# Mutating an antibody Fv against a C2H2-type domain-containing protein

Target sequence: MKKVFCNLFGHHFSISKKVTQHIKEYKCIHCGKQVTTDVNGNLSTLTSELKDINATLEDIYQRRHRAEQQVA

Starting Fv, numbered sequentially along each chain: VH: EVQLQQSGAELVKAGASVKLSCPASGLYFYVELMHWVKQRPEQGLEWIGRIILANGKTKFDPKFQGKATITADTSSNTAYLQLSSLTSEDTAVYYCARSVRNLDDYWGQGTTLTVSS VL: DIQMTQSSSSFSVSLGDRVTITCKATEDIDNALAWYQQKPGSAPRLLISGASNLHTGVPSRFSGSGSGKDYTLSITSLQTEDVATYYCQQYLKSPVTFGGGTKLEIK

A model of the two together, with the target as the first chain:
């Protein structure tokens, strides 16, 4: 039923993960569909590969932030 | 522009191993993946697996676990496919493809592997 | 694993035809579907991603549609350069899987 509802009325996405300042993951509050920010700022389906890409981006971002704090 | 220059054709005896290379140039994005795809003569495409160039993390089709190993050299942006215990079923063209955020938009020219008995 | 089926392995076509190639997934893939063109001796070429998004540089006579499990690639006004084998690919879940291909042949 929730999937049919979203097919008729559209999705209501809320942030499920902040990957970087600009890249986020979202989940529909009704049907659970997951999407993520593309390079143009639009939302696309959060595929298994995009999950791994986003995890890698998050790790790189955190490592660079930590390295910058340690270099004075 | 992105270029994937795959290594040349290989003729290898059954039972041996081979390592195919896919050096990439012109890569620009934060996270890029290299996929390996098998195509047997007159047959369709089979995904083998991929590697994330930035951290070396891999995923494989279960059919190729134990057969295929994928590695990368991040300093040269080169992905490698190693195939072990070769049989005639491994005779195929092997493609590498660069992927960025849902797009496999650049493919190498393919490497022909022939396994002889 | 998600299996992809292209119901026709080949079509006999004439120049100028409208051609429709179908692809069916064993489960809903939420438009995480690509279409590739492959000519003999060449690597596959990406035509469409996201079920309907035309890739840069691909002629507008190509279009994609569908949702859920059922997807189509359409070519209007077929040209000689469009004679090739066409593959669909799902990329929602690993392992990534391809359809068996549909070959276009000139009558």
């Amino acid at each position: 039923m929730k999937k049919v509802f979203c097919n008729l009325f559209g999705h209501h996405f809320s942030i499920s993960k902040k990957v970087t300042q600009h890249i986020k993951e979202y989940k529909c509050i009704h049907c659970g569909k997951q999407v993520t920010t593309d390079v143009n700022g639009n939302l696309s389906t959060l595929t298994s590969e995009l999950k791994d890409i986003n995890a890698t981006l998050e790790d790189i971002y955190q490592r660079r932030h930590r390295a910058e704090q340690q270099v004075a | 522009e992105v270029q994937l220059q795959q290594s040349g054709a290989e003729l290898v005896k059954a039972g041996a191993s081979v390592k195919l290379s896919c050096p990439a140039s012109g890569l620009y994005f934060y996270v890029e993946l290299m996929h390996w795809v098998k195509q047997r003569p007159e047959q369709g495409l089979e995904w083998i697996g991929r590697i994330i160039l930035a951290n070396g993390k891999t995923k494989f089709d279960p059919k190729f676990q134990g057969k295929a190993t994928i590695t990368a050299d991040t300093s040269s942006n080169t992905a490698y496919l190693q195939l072990s215990s070769l049989t005639s079923e491994d005779t195929a063209v092997y493609y590498c493809a660069r992927s960025v955020r849902n797009l496999d938009d650049y493919w190498g020219q393919g490497t022909t592997l022939t396994v002889s008995s | 694993d998600i299996q992809m089926t292209q119901s026709s392995s080949s079509f006999s076509v004439s120049l100028g035809d409208r051609v429709t190639i179908t692809c069916k997934a064993t489960e809903d893939i939420d438009n995480a579907l690509a279409w590739y063109q492959q000519k003999p001796g060449s690597a596959p070429r990406l035509l469409i991603s996201g079920a309907s998004n035309l890739h840069t540089g691909v002629p507008s006579r190509f279009s994609g549609s569908g949702s859920g499990k059922d997807y189509t690639l359409s070519i209007t006004s077929l040209q000689t350069e469009d004679v090739a084998t066409y593959y669909c690919q799902q990329y929602l879940k690993s392992p990534v899987t391809f359809g068996g291909g549909t070959k276009l042949e000139i009558k």

All structures and binding outcomes here are computed, not measured.

## Heavy Tyr30Trp, His35Glu, Ile52Leu and Asn102Val

Heavy Tyr30 rests on target Leu57, His35 grazes Glu49, Ile52 meets Asp52, and Asn102 hydrogen-bonds to Thr47 beside Leu50. When these mutations are modeled, the complex is destabilized, so the parent stays. Trp30 shifts to target Arg64, Glu35 loses touch, Leu52 moves to Thr56, and Val102 lies against Glu49 and Leu50. Losing the Thr47 bond and adding an acid near Glu49 are both plausible costs.

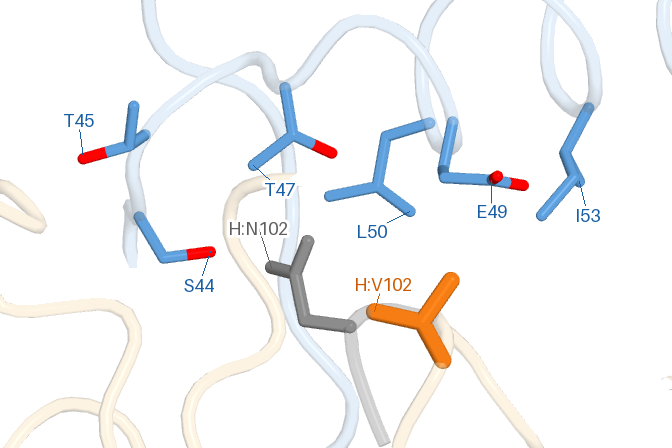
Heavy Asn102Val near target Thr47, Glu49 and Leu50, with the old side chain gray, the new one orange and target residues blue. In every panel, a dashed line is a polar contact in that particular model; the discussion ignores those that don't recur across predictions.

## Heavy Tyr28Ser

Heavy Tyr28, in CDR-H1, has no lasting target contact. Should serine be adopted, the target is predicted to be held about equally tightly, and the parent stays. Ser28 makes no contact either, so the ring seems dispensable.

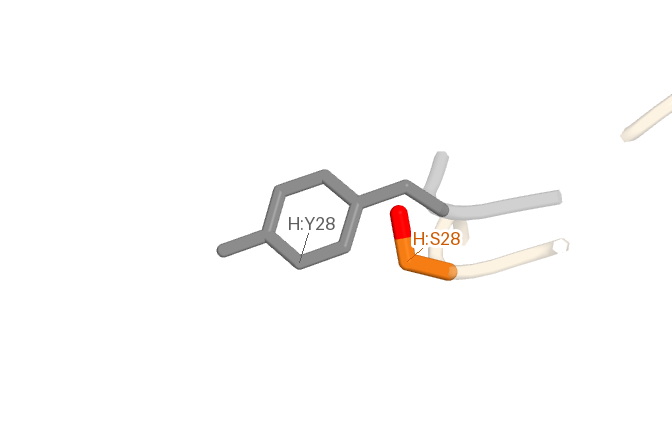
Heavy Tyr28Ser, with no target residue close enough to draw.

## Heavy Tyr30Ile and Asn102Asp

Heavy Tyr30 covers target Leu57, while Asn102, in CDR-H3, touches Thr47 and Leu50. With both mutations applied, predicted binding is enhanced, and this variant becomes the parent. Ile30 has no steady partner, and Asp102 keeps only target Leu50. The contacts do not explain the gain, and neither mutation can take sole credit.

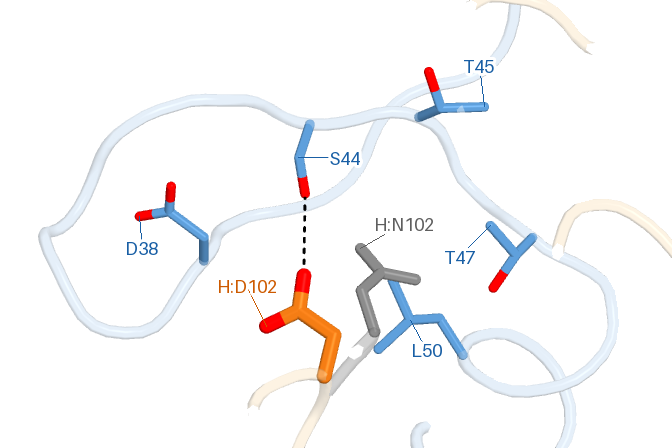
Heavy Asn102Asp near target Thr45, Thr47 and Leu50.

## Heavy Ile52Pro and Asp102Ser

Heavy Ile52 now only brushes target Asp52 and Thr56, and Asp102 leans on Leu50. Computed affinity following these mutations turns out lower, so neither is kept. Pro52 remains peripheral, Ser102 loses contact, and heavy Arg50 trades its salt bridge with target Glu49 for hydrogen bonds to Ser48. Serine may be too short, or proline may distort CDR-H2.

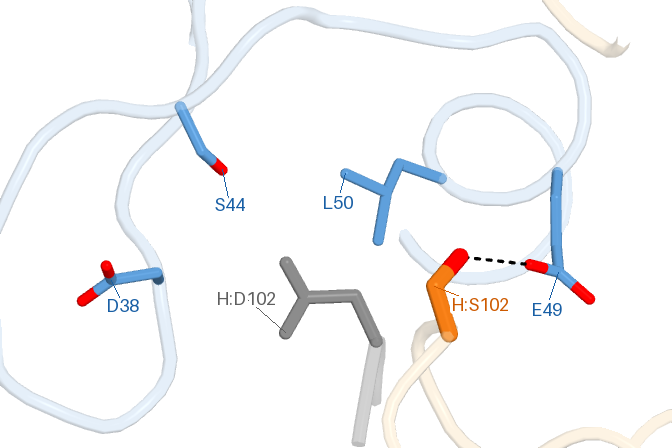
Heavy Asp102Ser near target Glu49 and Leu50.

## Heavy Ile52Pro and light Leu92Gly

Heavy Ile52 is at the fringe, whereas light Leu92 touches target Thr47 and pairs backbone to backbone with Ser48. Following these mutations, the Fv is expected to bind far less tightly, and the parent stands. The model finds no reliable docking arrangement. Since the previous Pro52 variant still docks, I suspect glycine loosens the CDR-L3 backbone that holds target Ser48, though it is not tested alone.

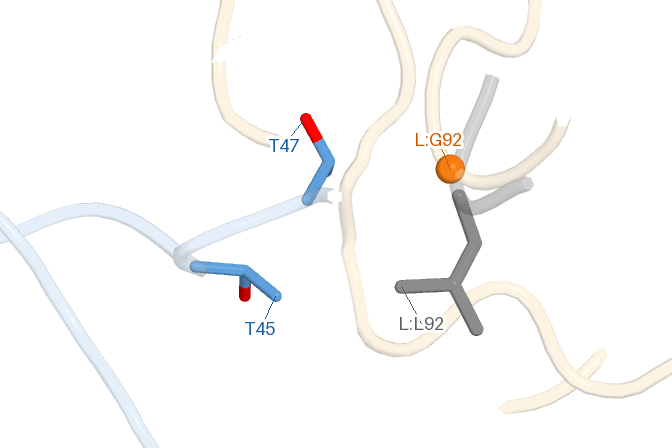
Light Leu92Gly near target Thr45 and Thr47.

## Heavy Leu33Arg and Ile52Val

Heavy Leu33 sits against Glu49 and Ile53 on the target helix, with heavy Ile52 skimming Asp52 and Thr56. When this pair is modeled, the complex is essentially unaffected, and the parent stays. Arg33 forms salt bridges with target Glu49 and Asp52 and retains Ile53, while Val52 hardly reaches Asp52. Heavy Val31 loses target Thr56 and Leu57, which may cancel the electrostatic gain.

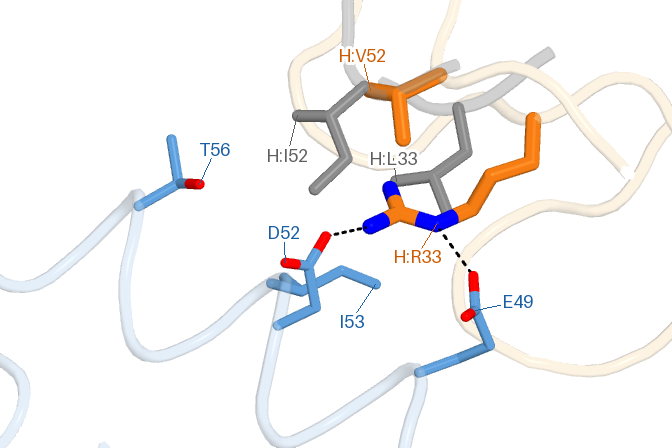
Heavy Leu33Arg and Ile52Val near target Glu49, Asp52, Ile53 and Thr56.

## Light Tyr91Leu

Light Tyr91 lies against target Thr47. Should leucine replace it, the modeled grip is about as tight, so tyrosine stays. Leu91 only grazes target Thr47 and Ser48, and light Leu92 loses Thr47 too, suggesting that this packing contributes little.

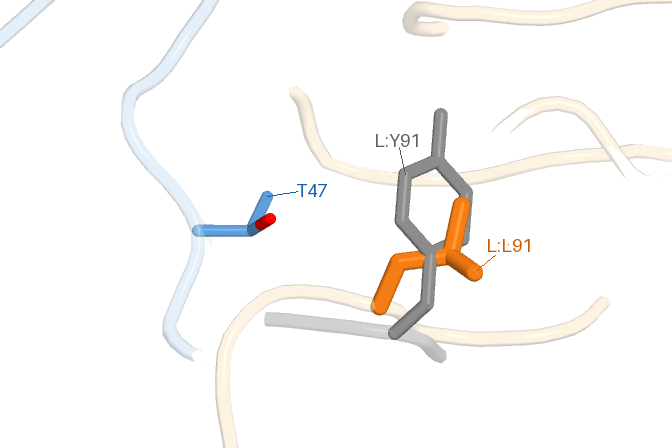
Light Tyr91Leu beside target Thr47.

## Heavy Asn55Asp

Heavy Asn55, in CDR-H2, hydrogen-bonds to target Thr56. With aspartate there, predicted binding is maintained, and the parent is unchanged. Asp55 keeps the bond, probably because either side chain can accept it from the threonine hydroxyl.

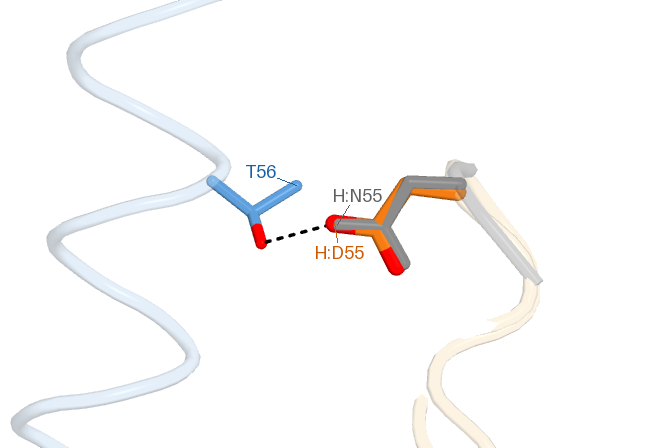
Heavy Asn55Asp beside target Thr56.

## Light Ser94Asp

Light Ser94 bonds through its backbone to target Ser48. Predicted affinity following the mutation turns out higher, making this the parent. Asp94 keeps that bond, despite bringing its charge near target Asp52. Target Glu49 loses its salt bridge to heavy Arg50 but gains hydrogen bonds from heavy His35, Ser99 and the Asp102 backbone. The benefit is probably indirect, through better seating of that glutamate.

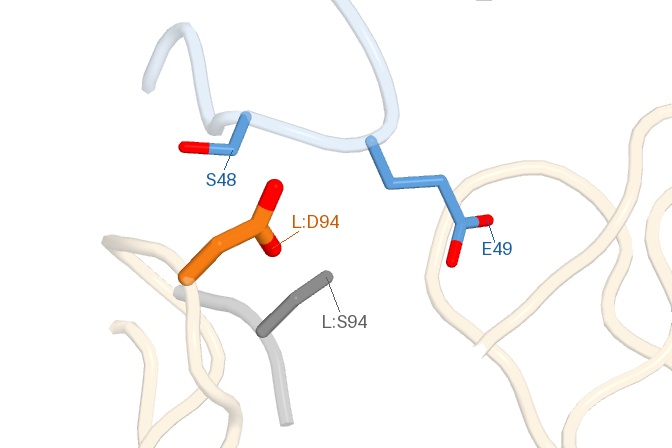
Light Ser94Asp near target Ser48 and Glu49.

## Heavy His35Val and Asp102Glu, light Leu92Glu and Lys93Tyr

Heavy His35 and Asp102 both bond to target Glu49, and Asp102 also engages Thr47 and Leu50. Light Leu92 holds target Ser48 and touches Thr47, while Lys93 brushes Ser48. Following these mutations, the Fv is predicted to bind much less tightly, and they are dropped. No trustworthy placement emerges. Removing a hydrogen-bond partner while adding negative charge near an acidic helix is a likely cause.

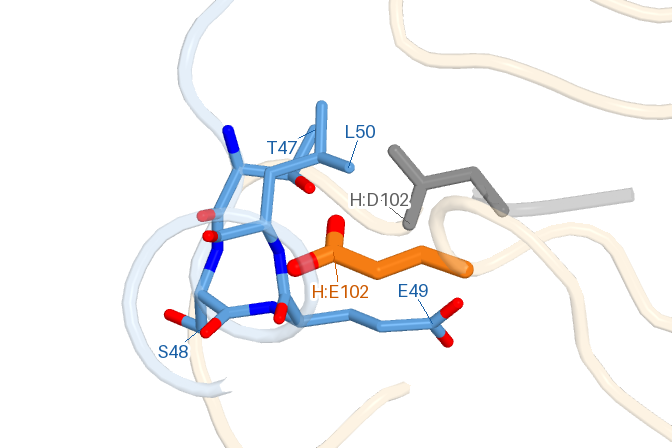
Heavy Asp102Glu, with the variant laid onto the parent's pose near target Thr47, Ser48, Glu49 and Leu50.

## Heavy Glu32Asn, Leu33Val and Val100Asn, light Ala32Gln

Heavy Glu32 has no steady contact, Leu33 meets target Glu49 and Ile53, and Val100 skims Glu49. Light Ala32 just reaches target Thr47. When these mutations are modeled, the complex is stabilized, and all pass into the parent. Light Gln32 hydrogen-bonds to target Thr45 and fits against Thr47. Heavy Val33 keeps target Ile53, neither asparagine makes steady contact, and heavy Ile30 and Ile52 settle onto Leu57 and Thr56. The glutamine's reach and the removal of an acid could each help, but their effects cannot be separated.

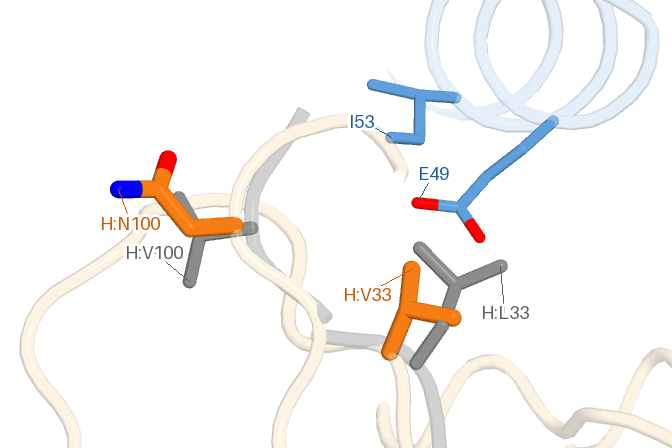
Heavy Leu33Val and Val100Asn near target Glu49 and Ile53.

## Heavy Arg101Lys and Asp102Trp, light Asp30Gly and Leu92Ile

Heavy Arg101 bonds to the target Thr37 backbone and touches Leu50, and Asp102 bonds to Thr47 and Glu49. Light Asp30 engages target Lys33 and Thr45, and Leu92 pairs with Ser48. Should these mutations be adopted, the target is expected to be held more weakly, so the parent stays. Lys101 disengages, Trp102 moves to target Val39, and Gly30 scarcely touches Thr45. Ile92 keeps the backbone bond and adds target Thr45. The lost polar anchors probably account for the drop.

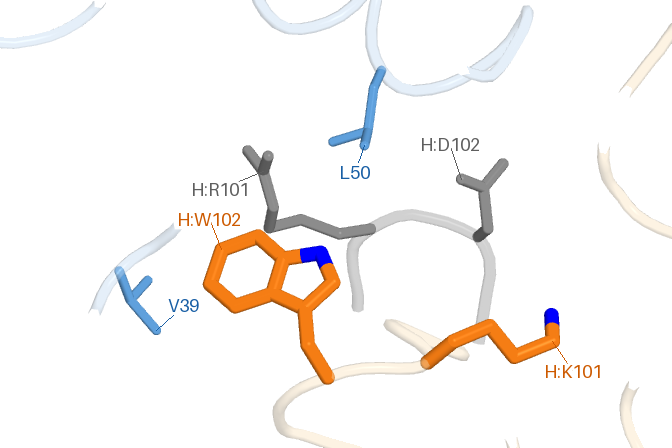
Heavy Arg101Lys and Asp102Trp near target Val39 and Leu50, with the parent laid onto the new pose.

## Heavy Val31Gly, Ile52Leu, Lys59Tyr and Asp102Tyr

Heavy Val31 spans target Ile53, Thr56 and Leu57, and Ile52 meets Asp52 and Thr56. Heavy Lys59 forms a salt bridge with target Asp52, and Asp102 holds Thr47 and Glu49. With these mutations applied, computed binding is reduced, and none is kept. Gly31 only grazes target Ile53, Leu52 retains just Asp52, and neither tyrosine finds a steady partner. Both lost hydrophobic cover and lost polar bonds probably contribute.

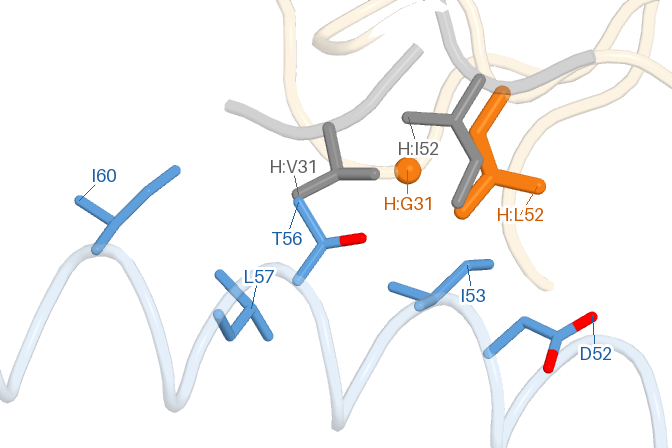
Heavy Ile52Leu and Val31Gly near target Asp52, Ile53, Thr56 and Leu57.

## Heavy Arg50Asn and light Tyr91Ile

Heavy Arg50 lies along target Glu49 and forms a salt bridge with Asp52, while light Tyr91 now only brushes Thr47. Modeled affinity following these mutations turns out far lower, so the parent stays. Asn50 hardly reaches target Glu49, Ile91 remains marginal, and light Asp94 loses Ser48. Leucine was tolerated at light 91 in an earlier parent, so the missing arginine charge is the likelier cause.

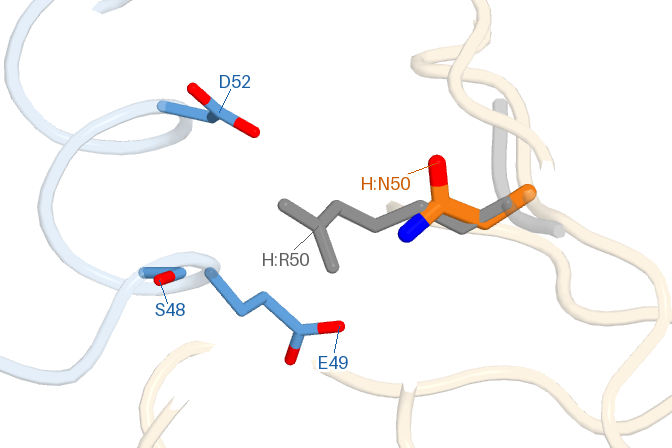
Heavy Arg50Asn near target Ser48, Glu49 and Asp52.

## Light Gln32Arg and Asp94Tyr

Light Gln32 bonds to target Thr45 and touches Thr47, and Asp94 holds Ser48 through its backbone. Following these mutations, the Fv is predicted to bind far less tightly, and the parent is retained. Arg32 still touches target Thr45 but loses the bond and Thr47. Tyr94 gains a hydrogen bond to target Glu49 but gives up the one to Ser48. The bulkier side chains may disturb a close fit.

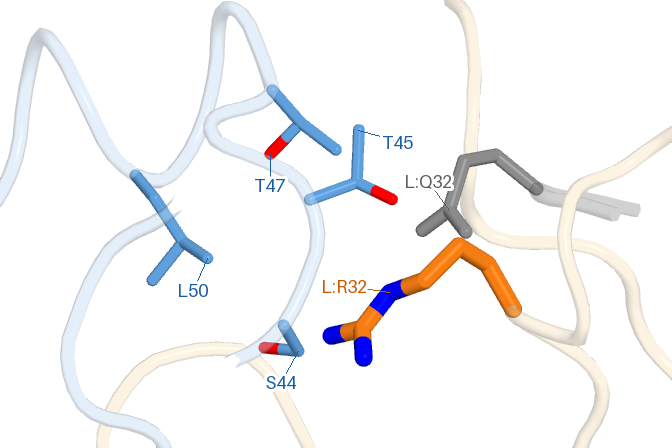
Light Gln32Arg near target Thr45, Thr47 and Leu50.

## Light Leu92Ile

Light Leu92 pairs backbone to backbone with target Ser48. When isoleucine is modeled, the complex is about as stable, and leucine stays. Ile92 preserves the bond and adds contact with target Thr45, so either aliphatic side chain seems to support this backbone.

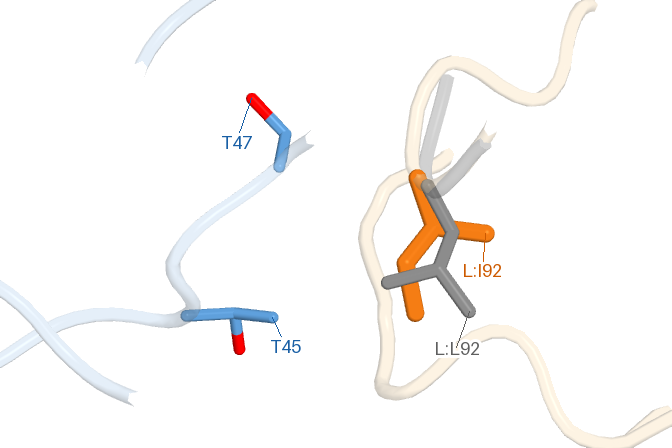
Light Leu92Ile near target Thr45 and Thr47.

## The final design and what the target favors

The best design carries heavy Tyr30Ile, Glu32Asn, Leu33Val, Val100Asn and Asn102Asp, with light Ala32Gln and Ser94Asp. It is predicted to bind far better than the starting Fv, with a confidently modeled interface.

Final sequences: VH: EVQLQQSGAELVKAGASVKLSCPASGLYFIVNVMHWVKQRPEQGLEWIGRIILANGKTKFDPKFQGKATITADTSSNTAYLQLSSLTSEDTAVYYCARSNRDLDDYWGQGTTLTVSS VL: DIQMTQSSSSFSVSLGDRVTITCKATEDIDNQLAWYQQKPGSAPRLLISGASNLHTGVPSRFSGSGSGKDYTLSITSLQTEDVATYYCQQYLKDPVTFGGGTKLEIK

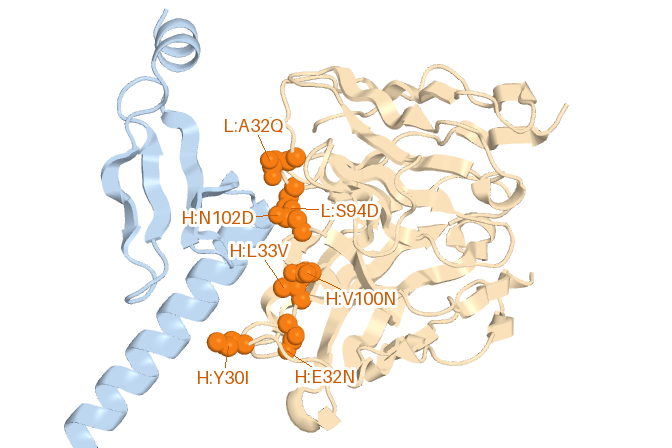
The final complex, with the target pale blue, the Fv pale orange and side chains that differ from the start as orange spheres.

The predictions favor positive charge and hydrogen-bond donors against the acidic part of the target helix. Heavy Arg50, Lys57 and Lys59 pair with target Asp52, while heavy His35, Ser99 and the Asp102 backbone hold Glu49. Further along, aliphatic residues at heavy 30, 31 and 33 cover target Ile53 and Leu57, and either Asn or Asp at heavy 55 suits Thr56.

Beside the helix, the models favor specific polar partners: heavy Arg101 for the target Thr37 backbone, heavy Asp102 for Thr47, light Gln32 for Thr45, and light Asp28 and Asp30 for Lys3 and Lys33. Target Ser48 is held by the CDR-L3 backbone, best with Leu or Ile at light 92 and Asp at light 94.

The changes to avoid are known only from combinations, so each is a suspect rather than a proven cause. They include removing heavy Arg50 or His35, putting proline at heavy 52, replacing heavy Asp102 with serine, glutamate or an aromatic, putting glycine at heavy 31 or light 30, putting glycine or glutamate at light 92, and enlarging light Gln32 and Asp94.